# Variants of an antibody Fv against a DUF6888 domain-containing protein

Target, a DUF6888 domain-containing protein from Cyanophyceae: MRIANCELRIVLTREATEAQLKSLYRVGYQLTYTMLQPIHLICLDNRTLNIYILAGHNEELEFQILPNGEVF

Starting Fv: VH: QVELVQSGAEVKKPGESLKISCKGSGYGFTNYLMGWVRQAPGKGLEWMGIISPLFDNIRYSPSFQGQVTISADKSISTAYLQWSSLKASDTAMYYCARTQQRRRQIFADYWGQGTLVTVSS VL: DIALTQPASVSGSPGQSITISCTGTSSDGREISSVSWYQQHPGKAPKLMIYEDSERPSGVSNRFSGSKSGNTASLTISGLQAEDEADYYCSSVDGSEVNIVFGGGTKLTVL

A model of the two together, with the target as the first chain:
């Protein structure tokens, strides 16, 4: 379901906005260095144009990075 | 145990400002999103918007963009909803709701008790 | 842009089962995503009853069940009790996936 909604792509840096890529680094740093949580999936959703992130030992952490770089 | 405690009821006149609060306890405040929901007297629930306290990012429902300000102070685990100039049509119950994301869906699992805002001459 | 439609009211007798429907439409024709259900007693805050179409939070009676088929979600309450008399709201996400949209609400009366 989640993977189908993201349309499995290699993280397509040329399609992600610069703001999204900066936020992706910030979220990745927070997850891996500060929180010590694994990242399971990063994808760019072609419908919303959000970057979706699935993380956490029990896949309990989810984030959306909007095209303007805002993270939810 | 998770608890969201909102500031008390308010009686205001049109044109006055107001800031109401929602303090979260019993959980990691920055680990969740915080939403705000309006319910006019006798009416249904209306989503106003959401804040990520961790990233300090805010998304408003289109109907409320420019009408209110959502903010948070993570050092005291508190979210805020604020009006610069109240209107009589702002009379409603306002809820904060702890919001989480699962399987790319968002839902509100815990709710504050509500803050009744009455705006009348 | 999505809209969720619920019947204005439903009723049932103690011990019966009732079902509340929630039908979604979107401006782009896509199927609505997962649905959550909230119960609200008069003067009280809403309470999450169902999320992800059919999942119950801890502490919610198994008399409450949810399902979704296509663009229609259903909340079923079995063994109806007087305390179940409340307003029920379905919800889903908008096209941005970061805003909630609520249905108009259904008033359940237990006769």

Binder residues are marked HC (heavy chain) or LC (light chain), and unmarked residues belong to the target. Numbering runs sequentially along each chain and follows no antibody scheme. All structures and binding changes are computed predictions, not measurements.

The site lies largely on strands, with a helix and a loop alongside. HC CDR-H1 and CDR-H2 cover a hydrophobic patch of Val27, Phe63, Leu66, Val71 and Phe72, bordered by Arg26 and Glu70. HC CDR-H3 meets Asp45, Tyr52, Glu62 and Gln64, while the LC faces Arg47, Thr48 and Asn50.

## HC L33I, HC I58W and LC R30K

In the starting design, HC Leu33 rests on Phe72, HC Ile58 grazes Glu70 and Phe72, and LC Arg30 lies against the similarly charged Arg47. With all three mutated, predicted affinity falls sharply.

The variant has no reliable bound structure. Isoleucine branches closer to the backbone than leucine and may fit Phe72 poorly, but the mutations cannot be judged separately.

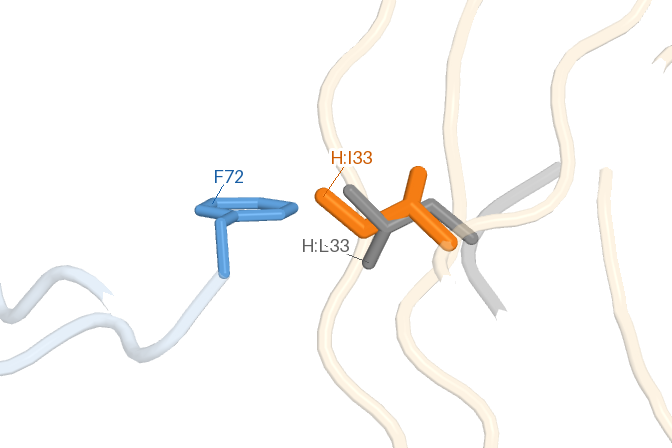
HC L33I is shown beside Phe72, with the old side chain gray, the new one orange and the target blue. Dashes in these pictures mark polar contacts in a single prediction; the text follows the consensus of the predictions, so the two can differ.

## HC R102Y

HC Arg102, in CDR-H3, only brushes Glu62. Tyrosine here leaves predicted affinity about the same, and the starting design is retained.

HC Tyr102 is just as peripheral, although HC Gln101 gains a hydrogen bond to the Phe72 backbone. A positive charge seems unnecessary at this position.

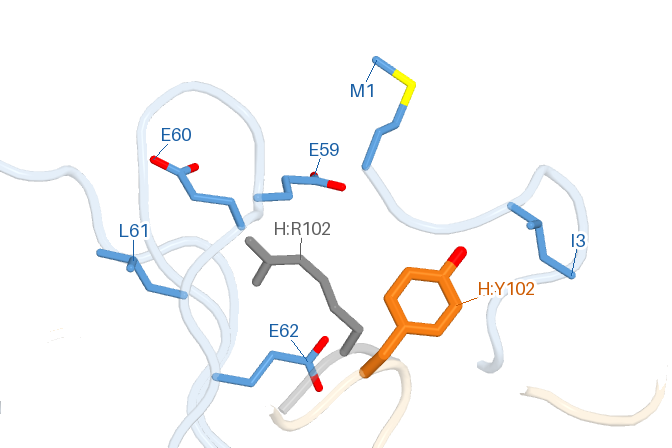
HC R102Y appears with nearby target residues, including Glu59, Glu60 and Glu62.

## HC I50Y, HC R102N and HC R104V

HC Ile50 contacts Phe72, and HC Arg102 skims Glu62. HC Arg104 forms a salt bridge with Asp45, lies on Tyr52 and hydrogen-bonds to Glu62 through its backbone. The variant is predicted to bind far more weakly.

Its placement is uncertain. Valine cannot keep the salt bridge and tyrosine may crowd Phe72, so either could contribute.

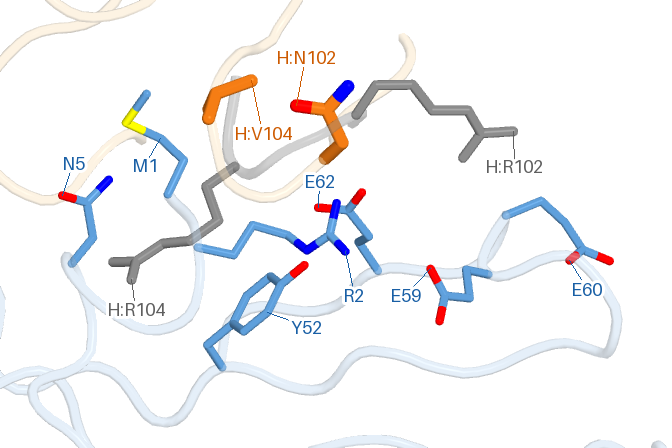
HC R104V and HC R102N are overlaid on the earlier design's pose, near Tyr52, Glu60 and Glu62.

## HC L33M, HC F55L and LC G95R

HC Leu33 touches Phe72, HC Phe55 sits among Arg26, Val27, Phe63 and Val71, and LC Gly95 just reaches Arg47 and Thr48. Together the mutations bring a large fall in predicted affinity.

No dependable complex emerges. Leucine offers less surface than the aromatic ring, and the new arginine could repel Arg47, though neither effect is isolated.

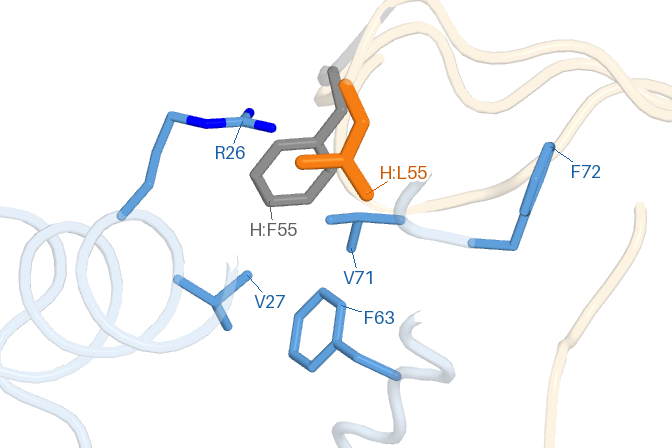
HC F55L is superimposed on the earlier design's pose among Arg26, Val27, Phe63 and Val71.

## HC N57D

HC Asn57, in CDR-H2, lies against Glu70 and Phe72 and hydrogen-bonds to the Val71 backbone. With aspartate, predicted affinity rises, and the variant becomes the best design so far.

HC Asp57 keeps those contacts and adds a salt bridge to Arg26. Nearby, HC Arg59 pairs with Glu70 and HC Phe55 reaches Gln30, while HC Gln101 loses its bond to the Glu62 backbone. The likely benefit is a charge that complements Arg26 with almost no change of shape.

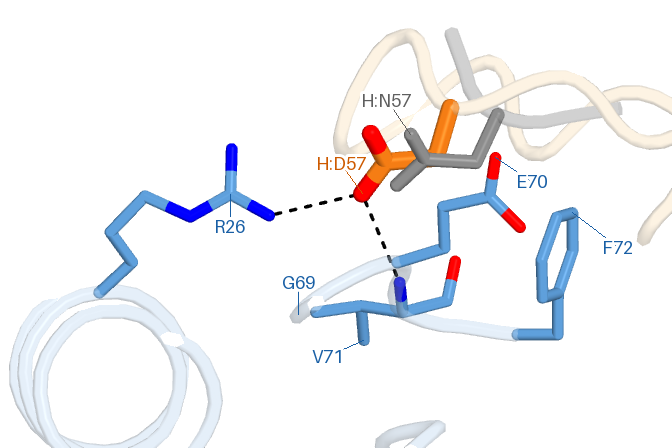
HC N57D is drawn with Arg26, Glu70, Val71 and Phe72.

## HC S52T, HC L54Q and LC R30E

HC Ser52 lightly touches Val71 and Phe72, HC Leu54 rests on Gln30, and LC Arg30 is close to Arg47. Against the design carrying HC N57D, predicted affinity falls steeply.

The new contacts cannot be read with confidence. Glutamate should in principle suit Arg47, so the added branch at HC position 52 or the polarity at HC position 54 may be responsible, but the cause is unresolved.

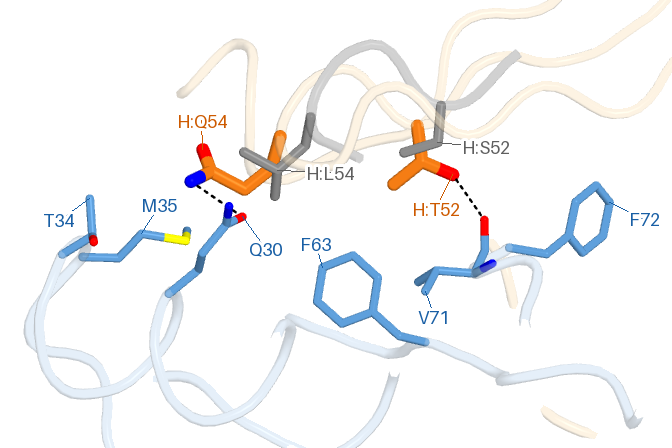
HC L54Q and HC S52T are shown near Gln30, Met35, Phe63, Val71 and Phe72.

## HC I50V, HC D57F and HC R103S

HC Ile50 meets Phe72, HC Asp57 pairs with Arg26, and HC Arg103 touches Ile3 while its backbone bonds to Glu62. This combination is predicted to bind much more weakly.

It adopts no well-defined position on the target. Phenylalanine cannot form the Arg26 salt bridge, a plausible cost, and the two shorter side chains may also give up contact.

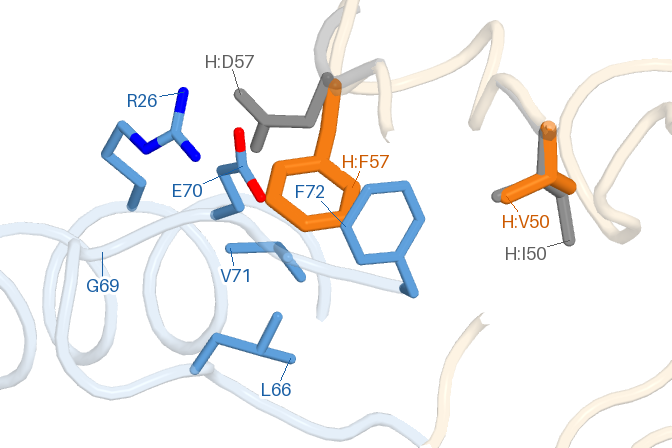
HC D57F and HC I50V are laid onto the earlier design's pose beside Arg26, Glu70, Val71 and Phe72.

## HC I50W

HC Ile50, at the start of CDR-H2, is one of several side chains around Phe72. Tryptophan alone makes predicted affinity fall sharply.

No trustworthy arrangement is found. Since both residues are hydrophobic, size or shape is the likely problem: the space beside Phe72 appears too tight for an indole ring.

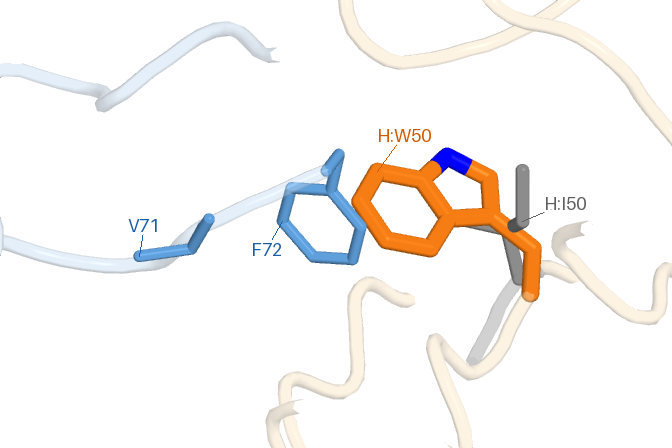
HC I50W is placed on the earlier design's pose next to Val71 and Phe72.

## HC D57R, HC R59N and HC R103Y

HC Asp57 pairs with Arg26, while HC Arg59 pairs with Glu70 and lies across Leu66 and Phe72. HC Arg103 contacts Ile3 and Glu62. The variant is expected to bind far more weakly.

Its binding geometry is unresolved. The mutations remove the partners for both CDR-H2 salt bridges and could set a positive charge against Arg26, which may together explain the loss.

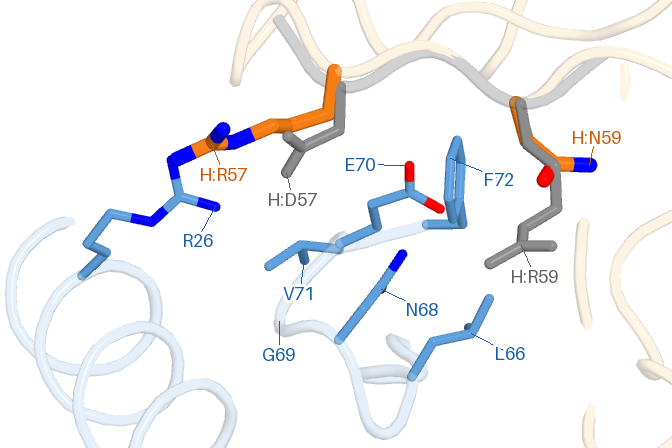
HC D57R and HC R59N are overlaid on the earlier design's pose with Arg26, Leu66, Glu70 and Phe72.

## LC S96L

LC Ser96, in CDR-L3, hydrogen-bonds to Asn50 through its backbone. Predicted affinity falls when it becomes leucine.

LC Leu96 makes no lasting target contact, and the hydrogen bonds from HC Gln101 to Gln64 and HC His103's position, still arginine here, to Glu62 disappear. Gains elsewhere, including a salt bridge from HC Arg102 to Glu62, do not compensate. Such scattered changes suggest that the larger side chain shifts how the Fv sits.

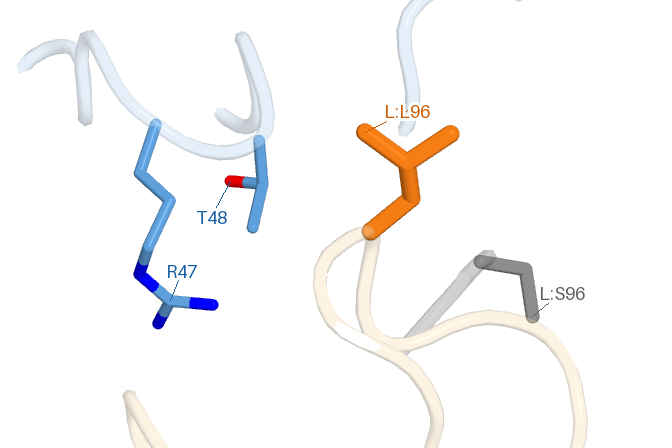
LC S96L is shown near Arg47 and Thr48, with the old binder laid onto the new pose.

## HC R102T

HC Arg102 makes only glancing contact with Glu62. The threonine variant is predicted to bind more weakly.

HC Thr102 settles against Glu62 and its backbone bonds to Gln64, but HC Arg104 loses its salt bridge to Asp45. Because uncharged tyrosine is tolerated here, a rearranged loop is a likelier cause than the missing charge.

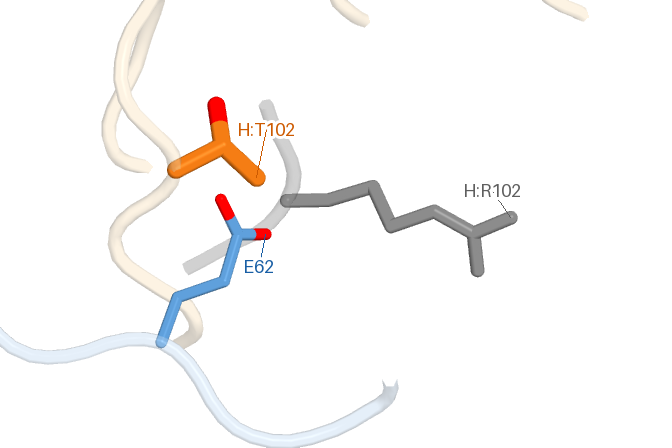
HC R102T appears beside Glu62.

## LC E97G

LC Glu97, in CDR-L3, forms a salt bridge with Arg47, touches Thr48 and hydrogen-bonds to Gln64. With glycine, predicted affinity rises greatly, and the mutation joins HC N57D in the best design so far.

LC Gly97 bonds to Gln64 through its backbone. The backbone of LC Glu31 now engages Arg47, HC Ser52 closes on Phe72, and HC Arg104 is no longer near Arg47. The long, charged glutamate may have held this region in an awkward arrangement that cost more than its salt bridge returned.

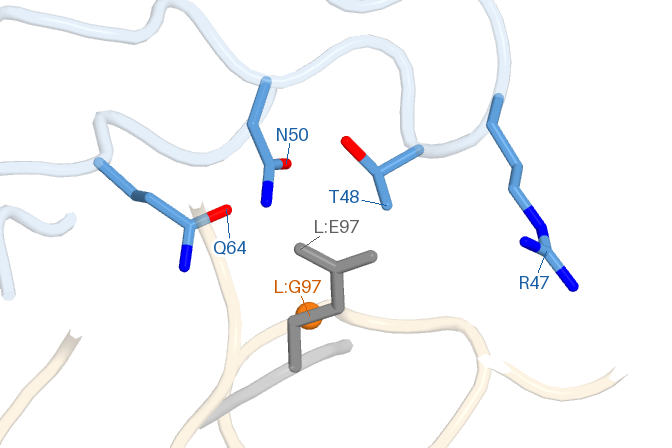
LC E97G is drawn with Arg47, Thr48, Asn50 and Gln64.

## HC L33Y and HC D57W

Both HC Leu33 and HC Asp57 touch Phe72, and the aspartate also engages Arg26, Glu70 and Val71. Predicted affinity falls far below that of the best design so far.

The variant cannot be placed reliably. Two large rings may overfill the space around Phe72, and tryptophan cannot replace the salt bridge.

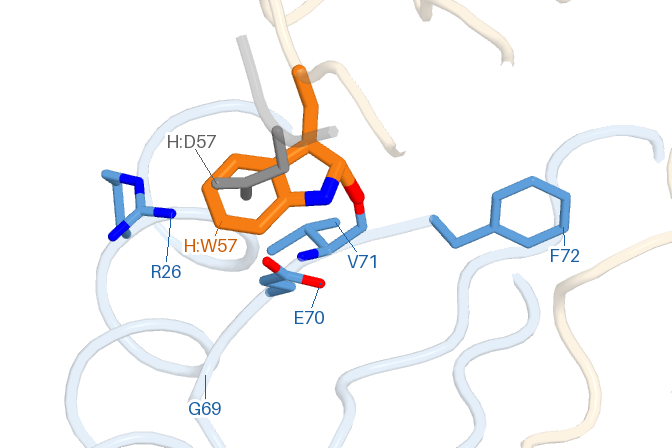
HC D57W is shown with Arg26, Glu70, Val71 and Phe72.

## HC Q100A

HC Gln100, in CDR-H3, has no consistent contact with the target. Predicted affinity is essentially unchanged with alanine, and the mutation is not carried forward.

HC Ala100 also stays clear of the target, while HC Gln101 gains contact with Glu62. The original side chain probably contributes little.

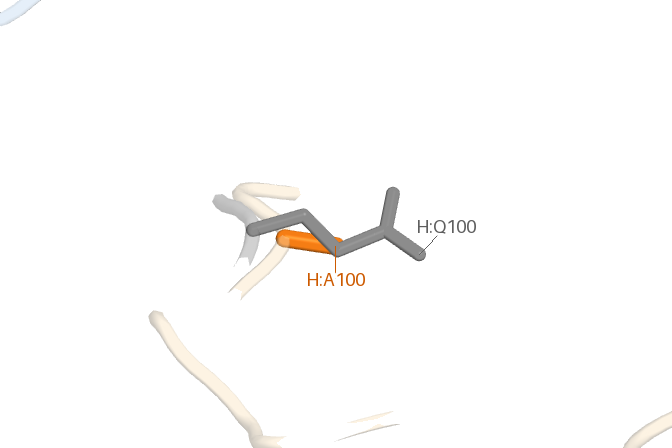
HC Q100A has no target residue close enough to be drawn.

## HC F55I

HC Phe55, in CDR-H2, nestles between Val27 and Gln30 on the helix and Phe63 and Val71 on the strands. With isoleucine, the Fv is predicted to bind much more weakly.

No convincing bound structure results. Hydrophobicity alone seems insufficient, and a broad, flat ring may be needed to span this patch. The earlier variant containing HC F55L fits that reading.

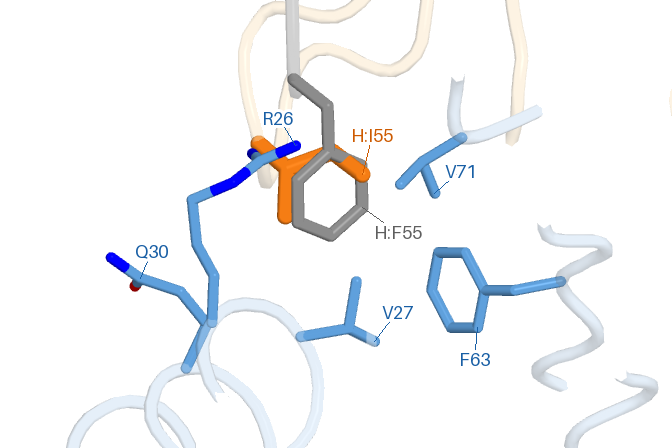
HC F55I appears among Arg26, Val27, Gln30, Phe63 and Val71.

## HC G28T and HC A108P

Neither HC Gly28 in CDR-H1 nor HC Ala108 in CDR-H3 holds a target contact. The double variant is predicted to bind more tightly, and both mutations are kept.

The new residues also lie off the interface, so their own contacts do not explain the gain. However, HC Asn31 now meets Leu61, and HC Gln101 lies against Glu62 and Phe63. Threonine and proline restrict the backbone more than the residues they replace, and either may steady its loop.

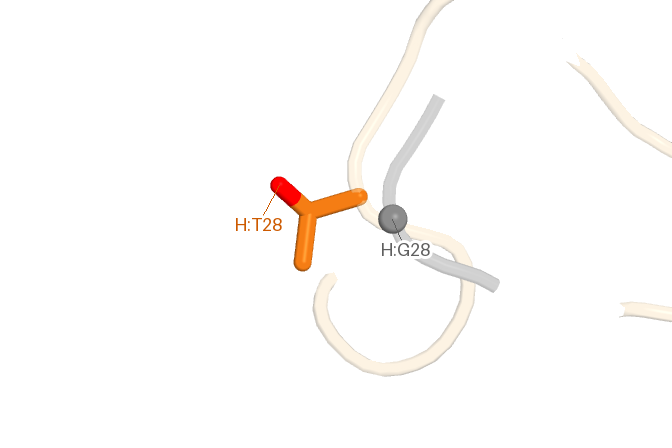
HC G28T is shown without target residues, as none is close enough.

## HC R103H, LC S33F and LC G97N

HC Arg103 and LC Gly97 hydrogen-bond through their backbones to Glu62 and Gln64, respectively, and LC Ser33 in CDR-L1 grazes Arg47. Predicted affinity rises, and all three mutations are retained.

HC His103 preserves its backbone bond, and LC Phe33 covers Arg47 and Thr48. LC Asn97 keeps the backbone bond to Gln64, adds a side-chain bond to it and touches Thr48. LC Asp28 also gains a salt bridge with Arg47. Fuller coverage of this loop probably helps, though no single mutation can be credited.

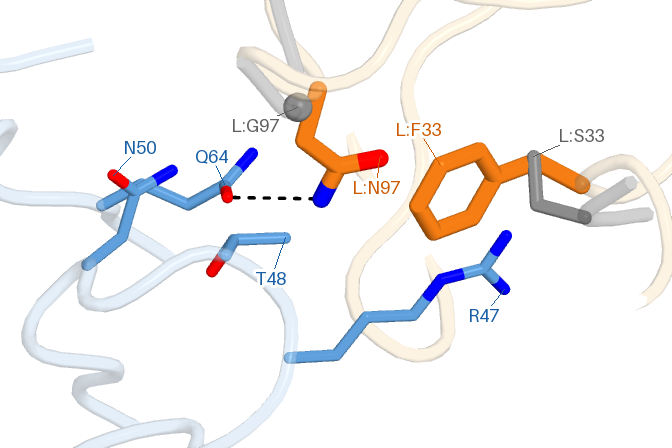
LC G97N and LC S33F are drawn with Arg47, Thr48, Asn50 and Gln64.

## The best design overall

The best design carries HC G28T, HC N57D, HC R103H, HC A108P, LC S33F and LC E97N. It is predicted to bind far more tightly than the start, and its interface is modelled with confidence.

Its sequence: VH: QVELVQSGAEVKKPGESLKISCKGSGYTFTNYLMGWVRQAPGKGLEWMGIISPLFDDIRYSPSFQGQVTISADKSISTAYLQWSSLKASDTAMYYCARTQQRHRQIFPDYWGQGTLVTVSS VL: DIALTQPASVSGSPGQSITISCTGTSSDGREIFSVSWYQQHPGKAPKLMIYEDSERPSGVSNRFSGSKSGNTASLTISGLQAEDEADYYCSSVDGSNVNIVFGGGTKLTVL

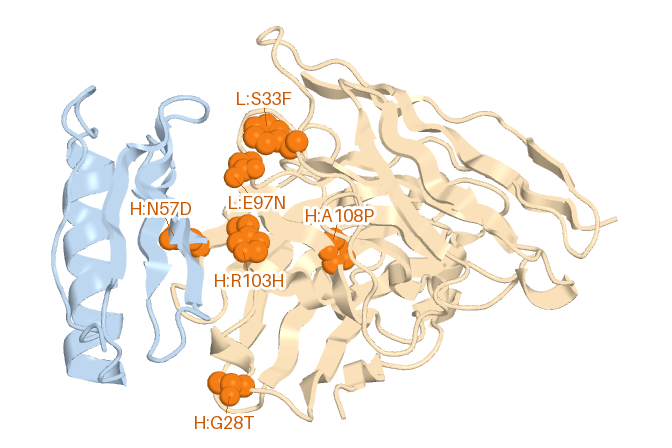
The whole complex shows the target in pale blue, the binder in pale orange and the side chains that differ from the start as orange spheres.

## What this target wants from a binder

On the hydrophobic patch, the predictions favor an aromatic ring at HC Phe55 and medium aliphatic side chains, HC Leu33 and HC Ile50, around Phe72. At the rim they favor complementary charges: HC Asp57 for Arg26, HC Arg59 for Glu70 and HC Arg104 for Asp45. Single mutations support the preferences at HC positions 50, 55 and 57, while the others rest on contacts and combined mutations.

Near Arg47 and Gln64, the predictions favor serine at LC position 96 and a compact, uncharged residue at LC position 97, with room for a ring at LC position 33. Less flexible residues away from the interface, at HC positions 28 and 108, may also help.

They disfavor tryptophan at HC position 50, isoleucine at HC position 55, threonine at HC position 102, leucine at LC position 96 and glutamate at LC position 97. Bulky or positive replacements for HC Asp57 also look unfavorable, although they appear only in combination.